# Antibody Swaps Against a Bacterial Cupin Type-2 Domain-Containing Protein

The target is a cupin type-2 domain-containing protein from Bacteria, possibly one domain of a longer chain.

Target sequence: MQQPDSSAVVRLGGIELTFLVDETQGSGDLVIFEFLVQPGARVPEPHYHRAVDEFVYGLEGTLTSTVNGEAHELKAGESLMIPRGVKHHHANLHDAPAKALVTLNPGSIGKRYFEEVREAMSDGPPDRTRIIEIMARYELVVL

Starting binder, an antibody Fv made of VH and VL: VH: QVQLLESGAELARPGASVKLSCKASGYTFTDFNMQWVRQRPGQGLEWIGAIDPKIGKARYSQKFKGKATLTADTSSSTASMQLSSLASEDSAVYYCARDDPEGYYWGQGTSVTVSS VL: DIQMTQSPSSLSASLGGKVTITCKANQDIFFSLAWYQHKPGKGPRLLIYYADLLQSGISSRFSGSGSGRDYSFSISNLEPEDAATYYCLQEFLYPYTFGGGTKLEIK

Every structure and every binding effect described here is computed, not measured.

1. Does F92L in VL undermine what the running best, for now the starting binder, already does well against the target? Counting straight along the chain, Phe92 sits in CDR-L3, where its ring rests against the target's Pro46, Thr66 and His89. Yes, the swap is predicted to undermine it, and the running best stays as it was. Leu92 keeps only Thr66. A likely reason is that leucine is smaller and has no aromatic ring, so it covers less of this patch.

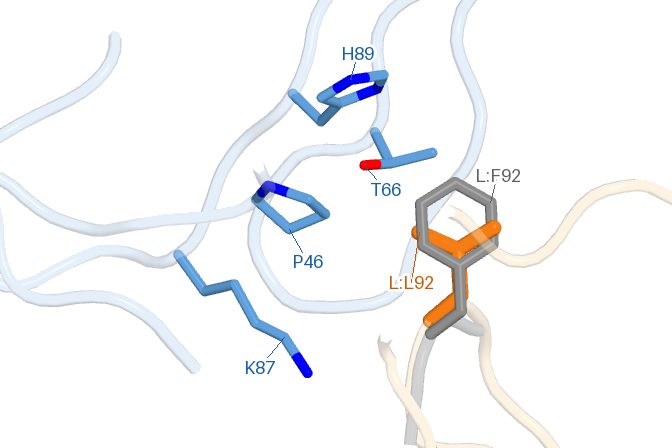
VL F92L near the target's Pro46, Thr66, Lys87 and His89, with the old side chain in gray, the new one in orange and the target in blue. Throughout, dashed lines are the polar contacts of just the one model drawn; the text counts only contacts that most of the models share.

2. Sorry to trouble the room, but is P101T in VH a favourable change for binding the target? Pro101 lies in CDR-H3 and leans on the target's Leu143. The predicted answer is neutral, neither favourable nor harmful, so proline stays in the running best. Thr101 still meets Leu143 and adds contact with Tyr48. Perhaps the extra contact is too small to matter, since threonine is itself a modest side chain.

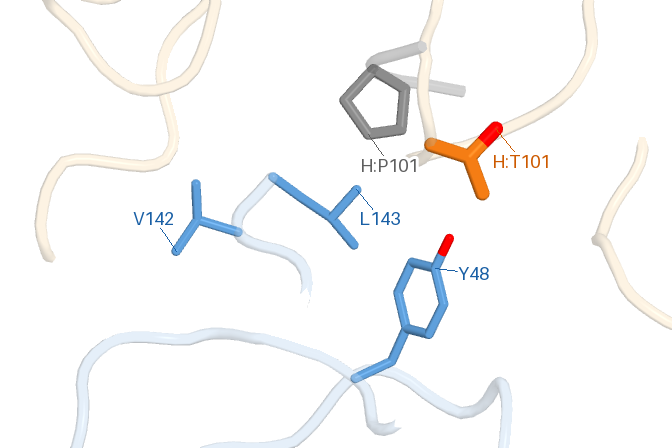
VH P101T beside the target's Tyr48, Val142 and Leu143.

3. Forgive the blunt wording, but after P101G in VH, does binding to the target go down? This is the same CDR-H3 position, with Pro101 still leaning on Leu143 in the running best. No, predicted binding goes up instead, and Gly101 is carried forward. Yet the new residue only grazes the target's Tyr48, Val141, Val142 and Leu143. Contacts therefore don't explain the gain. Glycine has no side chain and is more flexible than proline, so the loop may settle more easily, but that is an inference.

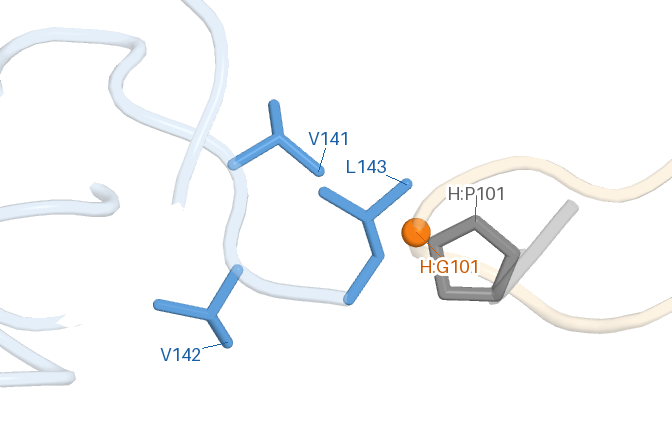
VH P101G beside the target's Val141, Val142 and Leu143.

4. What happens to binding of the target when the binder carries Y49W in VL? Tyr49 is a framework residue next to CDR-L2, and it does no more than brush the target's Val142. Binding probably deteriorates, according to the prediction, and tyrosine stays. Trp49 actually makes firmer contact with Val142. More contact is not more predicted affinity here; the larger ring system may crowd its surroundings.

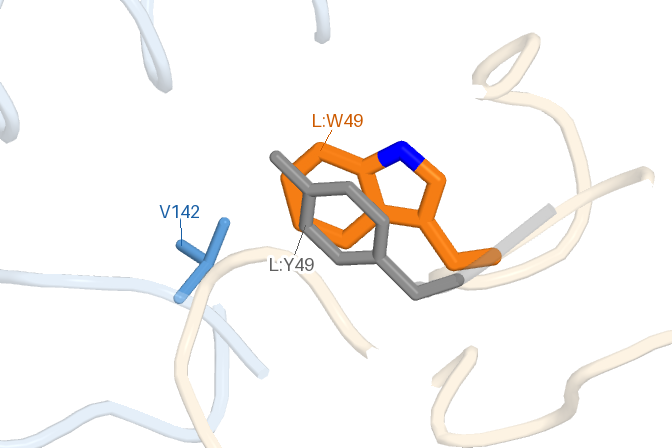
VL Y49W beside the target's Val142.

5. Does N33D in VH + F31Y + E91Y in VL undermine what the running best already does well? Asn33, in CDR-H1, hydrogen-bonds to the target's Asn68. Phe31, in CDR-L1, lies against Glu45 and Arg128. Glu91, in CDR-L3, uses its backbone to hydrogen-bond to Lys87. No, the trio is predicted to build on it, and all three swaps are carried forward. Asp33 merely skims Asn68, and Tyr31 keeps both of its partners. Tyr91 keeps the backbone bond to Lys87, while its side chain packs against Leu143 and hydrogen-bonds to that residue's backbone. Elsewhere, VL Tyr94 lets go of Asn68. The new contacts of Tyr91 may help, since tyrosine offers both a ring and a hydroxyl, but the three swaps came together and none can claim the gain.

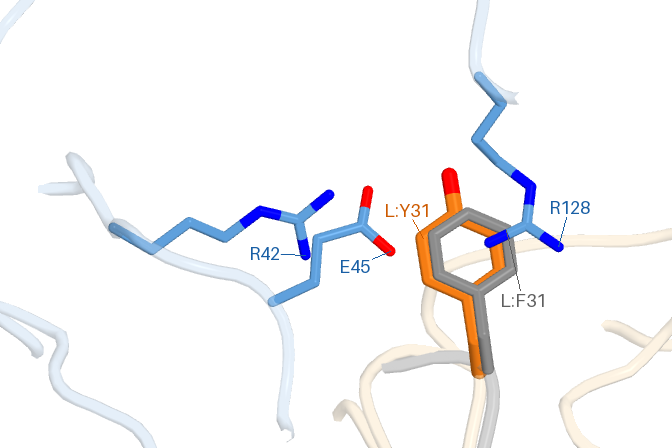
VL F31Y beside the target's Arg42, Glu45 and Arg128.

6. May I ask whether E102L in VH + F30M + Y50I in VL is favourable for binding the target? Glu102, in CDR-H3, forms a salt bridge with the target's Arg50. Phe30, in CDR-L1, covers Arg42, Pro46 and His89. Tyr50, in CDR-L2, hydrogen-bonds to Glu45, lies against Glu45, Arg128, Ile132, Val142 and Leu143, and has a backbone hydrogen bond to Arg128. No, the trio is predicted to be unfavourable, and the running best is unchanged. Leu102 has no charge to offer Arg50 and just skims Leu143. Met30 keeps all three of its partners. Ile50 keeps the backbone bond and its packing on Glu45, Val142 and Leu143, but loses the rest, while VL Tyr94 regains Asn68. With three swaps at once, the contacts cannot say which one costs most.

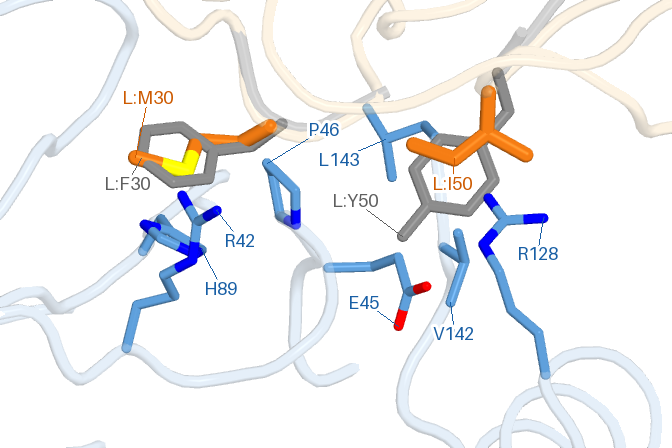
VL Y50I and F30M among the target's Arg42, Glu45, Pro46, His89, Arg128, Val142 and Leu143.

7. Pardon a plain question: after Y50A in VL, does binding to the target go down? The running best still has Tyr50, with its hydrogen bond to Glu45, its broad packing from Glu45 across to Leu143, and its backbone bond to Arg128. No, predicted binding goes up instead, and Ala50 is carried forward. Only the backbone bond to Arg128 remains, so the listed contacts don't account for the gain. The small alanine may relieve crowding that the bulky tyrosine caused.

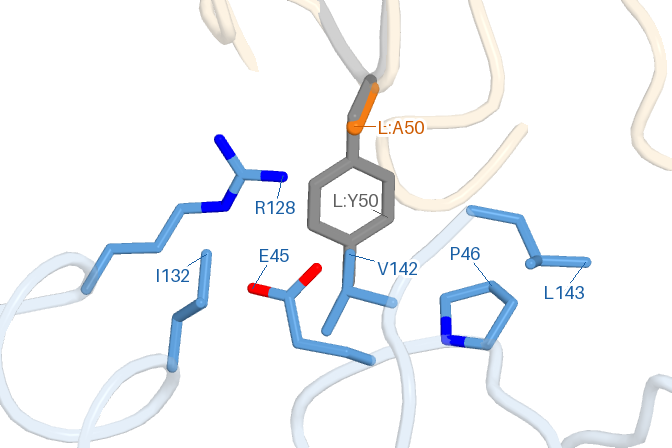
VL Y50A beside the target's Glu45, Pro46, Arg128, Ile132, Val142 and Leu143.

8. What happens to binding when the binder carries E102D in VH? Glu102 holds its CDR-H3 salt bridge with the target's Arg50. Binding probably stays level, by the prediction, and glutamate remains in the running best. Asp102 keeps the salt bridge and adds a hydrogen bond to Tyr48. The likely reason is simple: both side chains carry the same negative charge, and they differ little in size.

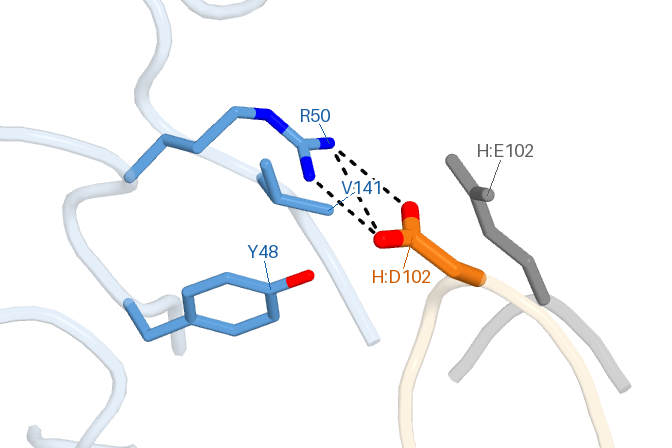
VH E102D beside the target's Tyr48, Arg50 and Val141.

9. Does F92L in VL, met in the first step, undermine the running best as it now stands? Phe92 still covers the target's Pro46, Thr66 and His89, but five swaps have been taken up around it. No, this time the variant is predicted to keep pace, though it brings no gain, so phenylalanine stays. Leu92 again reaches only Thr66, while VH Glu102 gains a hydrogen bond to Tyr48. The same swap can evidently be judged differently in a different setting; perhaps the newer contacts elsewhere make the lost ring matter less.

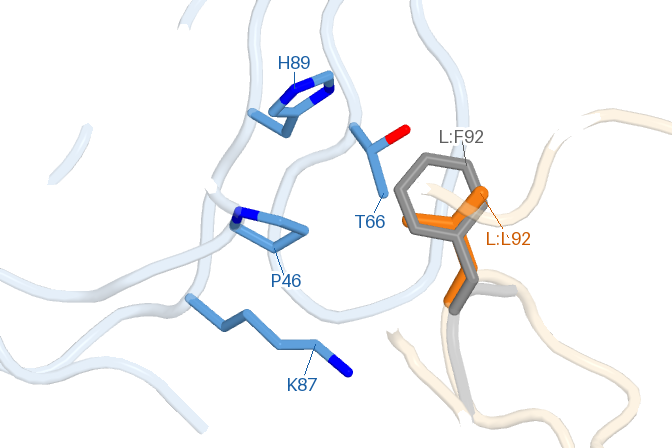
VL F92L in the later binder, beside the target's Pro46, Thr66, Lys87 and His89.

10. If I may ask, is L93M in VL favourable for binding the target? Leu93, in CDR-L3, nestles against the target's Thr66, Glu70 and Ala71. Neutral is the predicted answer, and leucine is kept. Met93 shifts its packing to Gly69. Both side chains are hydrophobic and of similar bulk, which may be why one set of contacts stands in for the other.

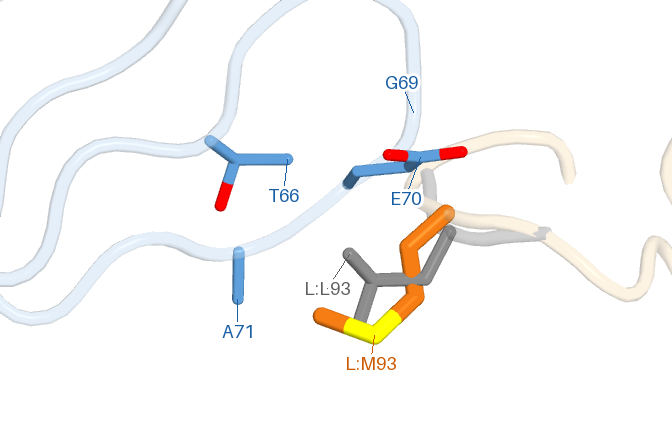
VL L93M beside the target's Thr66, Gly69, Glu70 and Ala71.

11. Excuse my phrasing, but does binding to the target go down after R59Q in VH? Arg59, in CDR-H2, makes a salt bridge with the target's Glu70. No, predicted binding stays level, and arginine remains. Gln59 replaces the salt bridge with a hydrogen bond to Glu70 and packs against it as well. Glutamine is polar but uncharged, so it can still satisfy Glu70 in part, which may be enough here.

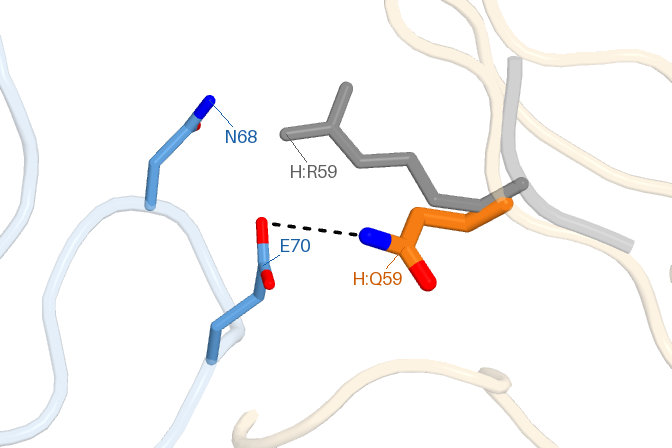
VH R59Q beside the target's Asn68 and Glu70.

12. What happens to binding when VL carries D28W + S32N + L53M? Asp28, in CDR-L1, forms a salt bridge with the target's Arg42. Ser32, in the same loop, grazes Pro46, and Leu53, in CDR-L2, grazes Val142. Binding probably deteriorates, and by a large margin in the prediction, so none of the three is taken up. Trp28 finds no lasting partner on the target, while Asn32 settles on Pro46 and Met53 on Ile132. Losing the negative charge opposite Arg42 may be part of the cost, though the joint trial cannot prove it.

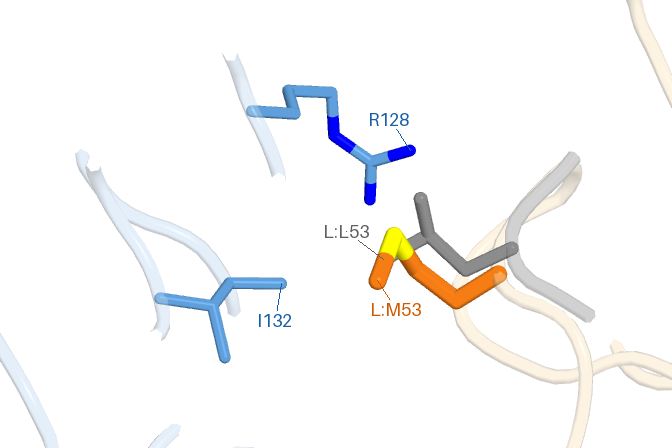
VL L53M beside the target's Arg128 and Ile132, with the old binder laid onto the new pose.

13. Does E102Y in VH + A50Q + L93Y in VL undermine what the running best does well? Glu102 pairs with the target's Arg50, Ala50 offers its backbone to Arg128, and Leu93 rests on Thr66, Glu70 and Ala71. Yes, the prediction says it does, and severely; the running best stands. The modelled complex is too uncertain for any new contact to be read at these three positions. Gln50 and Tyr93 are both larger than what they replace, so crowding is possible, but nothing here separates the three swaps.

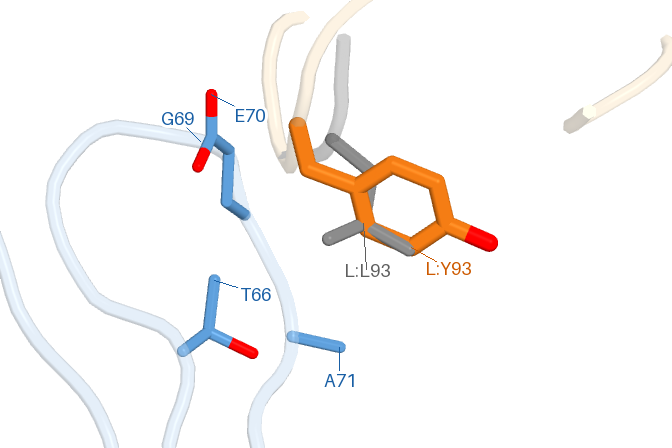
VL L93Y beside the target's Thr66, Gly69, Glu70 and Ala71, with the variant laid onto the earlier design's pose.

14. Might I ask whether E102Q in VH is favourable? Once more the residue at stake is Glu102, with its salt bridge to the target's Arg50. Neutral, says the prediction, and glutamate stays. Gln102 gives up the salt bridge and packs on Val141. Glutamine is close to glutamate in size and still polar, which may be why the lost charge costs so little.

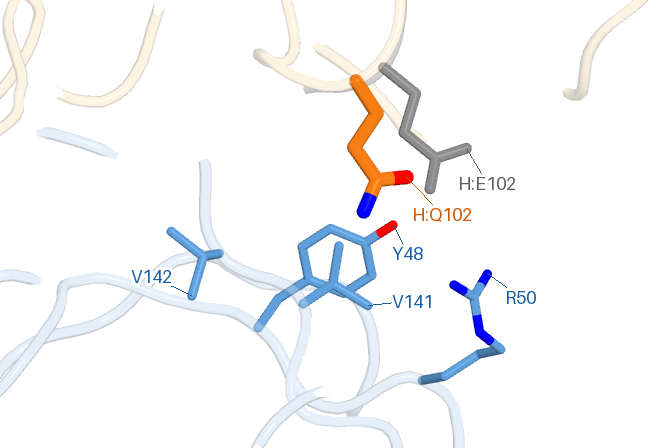
VH E102Q beside the target's Tyr48, Arg50, Val141 and Val142.

15. Let me put it simply: after F30V + Y49L + Y94N in VL, does binding to the target go down? Phe30 covers Arg42, Pro46 and His89, and Tyr49 now packs on Leu143. Tyr94, in CDR-L3, packs on Gly69 and shares a backbone-to-backbone hydrogen bond with it. Yes, predicted binding goes down, and the running best is kept. Val30 and Leu49 hold the same partners. Asn94 keeps its old contacts and adds side-chain hydrogen bonds to Glu70 and to the backbones of Asn68 and Gly69. Elsewhere, however, VH Lys57 and Arg59 both lose their salt bridges with Glu70, and VL Leu93 loses its packing there. Leaving Glu70 without either positive partner may outweigh the gains, but no single swap can be blamed.

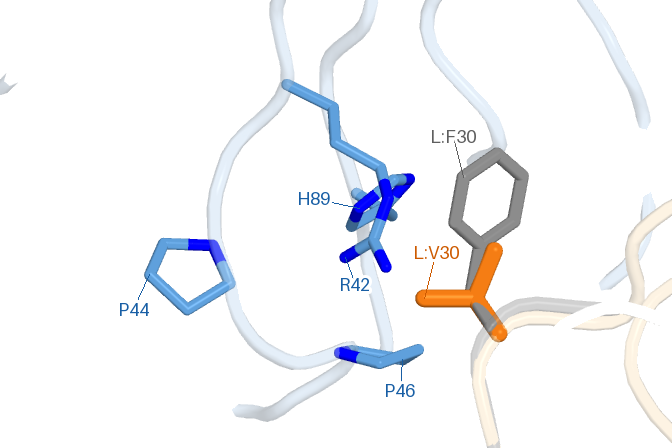
VL F30V beside the target's Arg42, Pro44, Pro46 and His89.

The overall best is therefore the binder reached in step 7, carrying N33D + P101G in VH and F31Y + Y50A + E91Y in VL. It is predicted to bind far better than the start.

Final binder, VH and VL: VH: QVQLLESGAELARPGASVKLSCKASGYTFTDFDMQWVRQRPGQGLEWIGAIDPKIGKARYSQKFKGKATLTADTSSSTASMQLSSLASEDSAVYYCARDDGEGYYWGQGTSVTVSS VL: DIQMTQSPSSLSASLGGKVTITCKANQDIFYSLAWYQHKPGKGPRLLIYAADLLQSGISSRFSGSGSGRDYSFSISNLEPEDAATYYCLQYFLYPYTFGGGTKLEIK

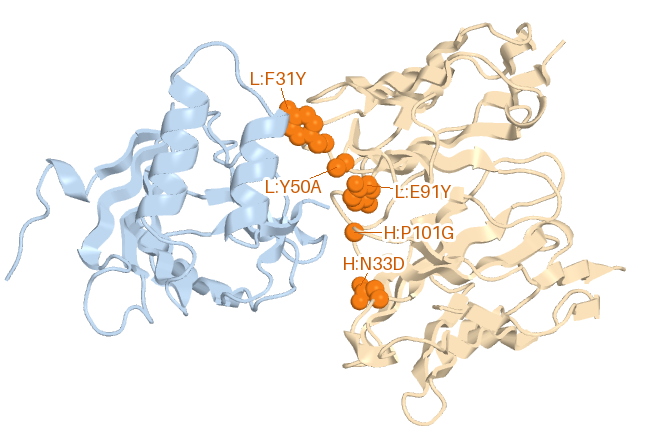
The whole final complex, with the target in pale blue, the binder in pale orange and the side chains that differ from the start as orange spheres.

So what does this target want from a binder? The predictions favor charges that answer its own. VL Asp28 faces Arg42, VL Asp52 faces Arg128, and VH Lys57 and Arg59 face Glu70. At VH 59, glutamine also serves. At VH 102, opposite Arg50, glutamate, aspartate and glutamine come out level, while leucine and tyrosine appear only in losing groups; a polar residue is the safer choice.

The predictions also favor hydrophobic and aromatic side chains on the VL side. Phe92 suits Pro46, Thr66 and His89, though leucine becomes tolerable in the later binder. Leucine or methionine fits at 93. Phe30 is worth keeping, since methionine and valine there were tried only in losing groups. Tyr31 and Tyr91 arrived with VH Asp33 in a winning trio, so their separate merits remain open.

Finally, bulk is not always welcome. Glycine is favored at VH 101 and alanine at VL 50, even though both touch less than the residues they replace. Tryptophan at VL 49 is best avoided, and so, more tentatively, are larger residues at VL 50 and tryptophan at VL 28. A longer list of contacts is no promise of better predicted binding.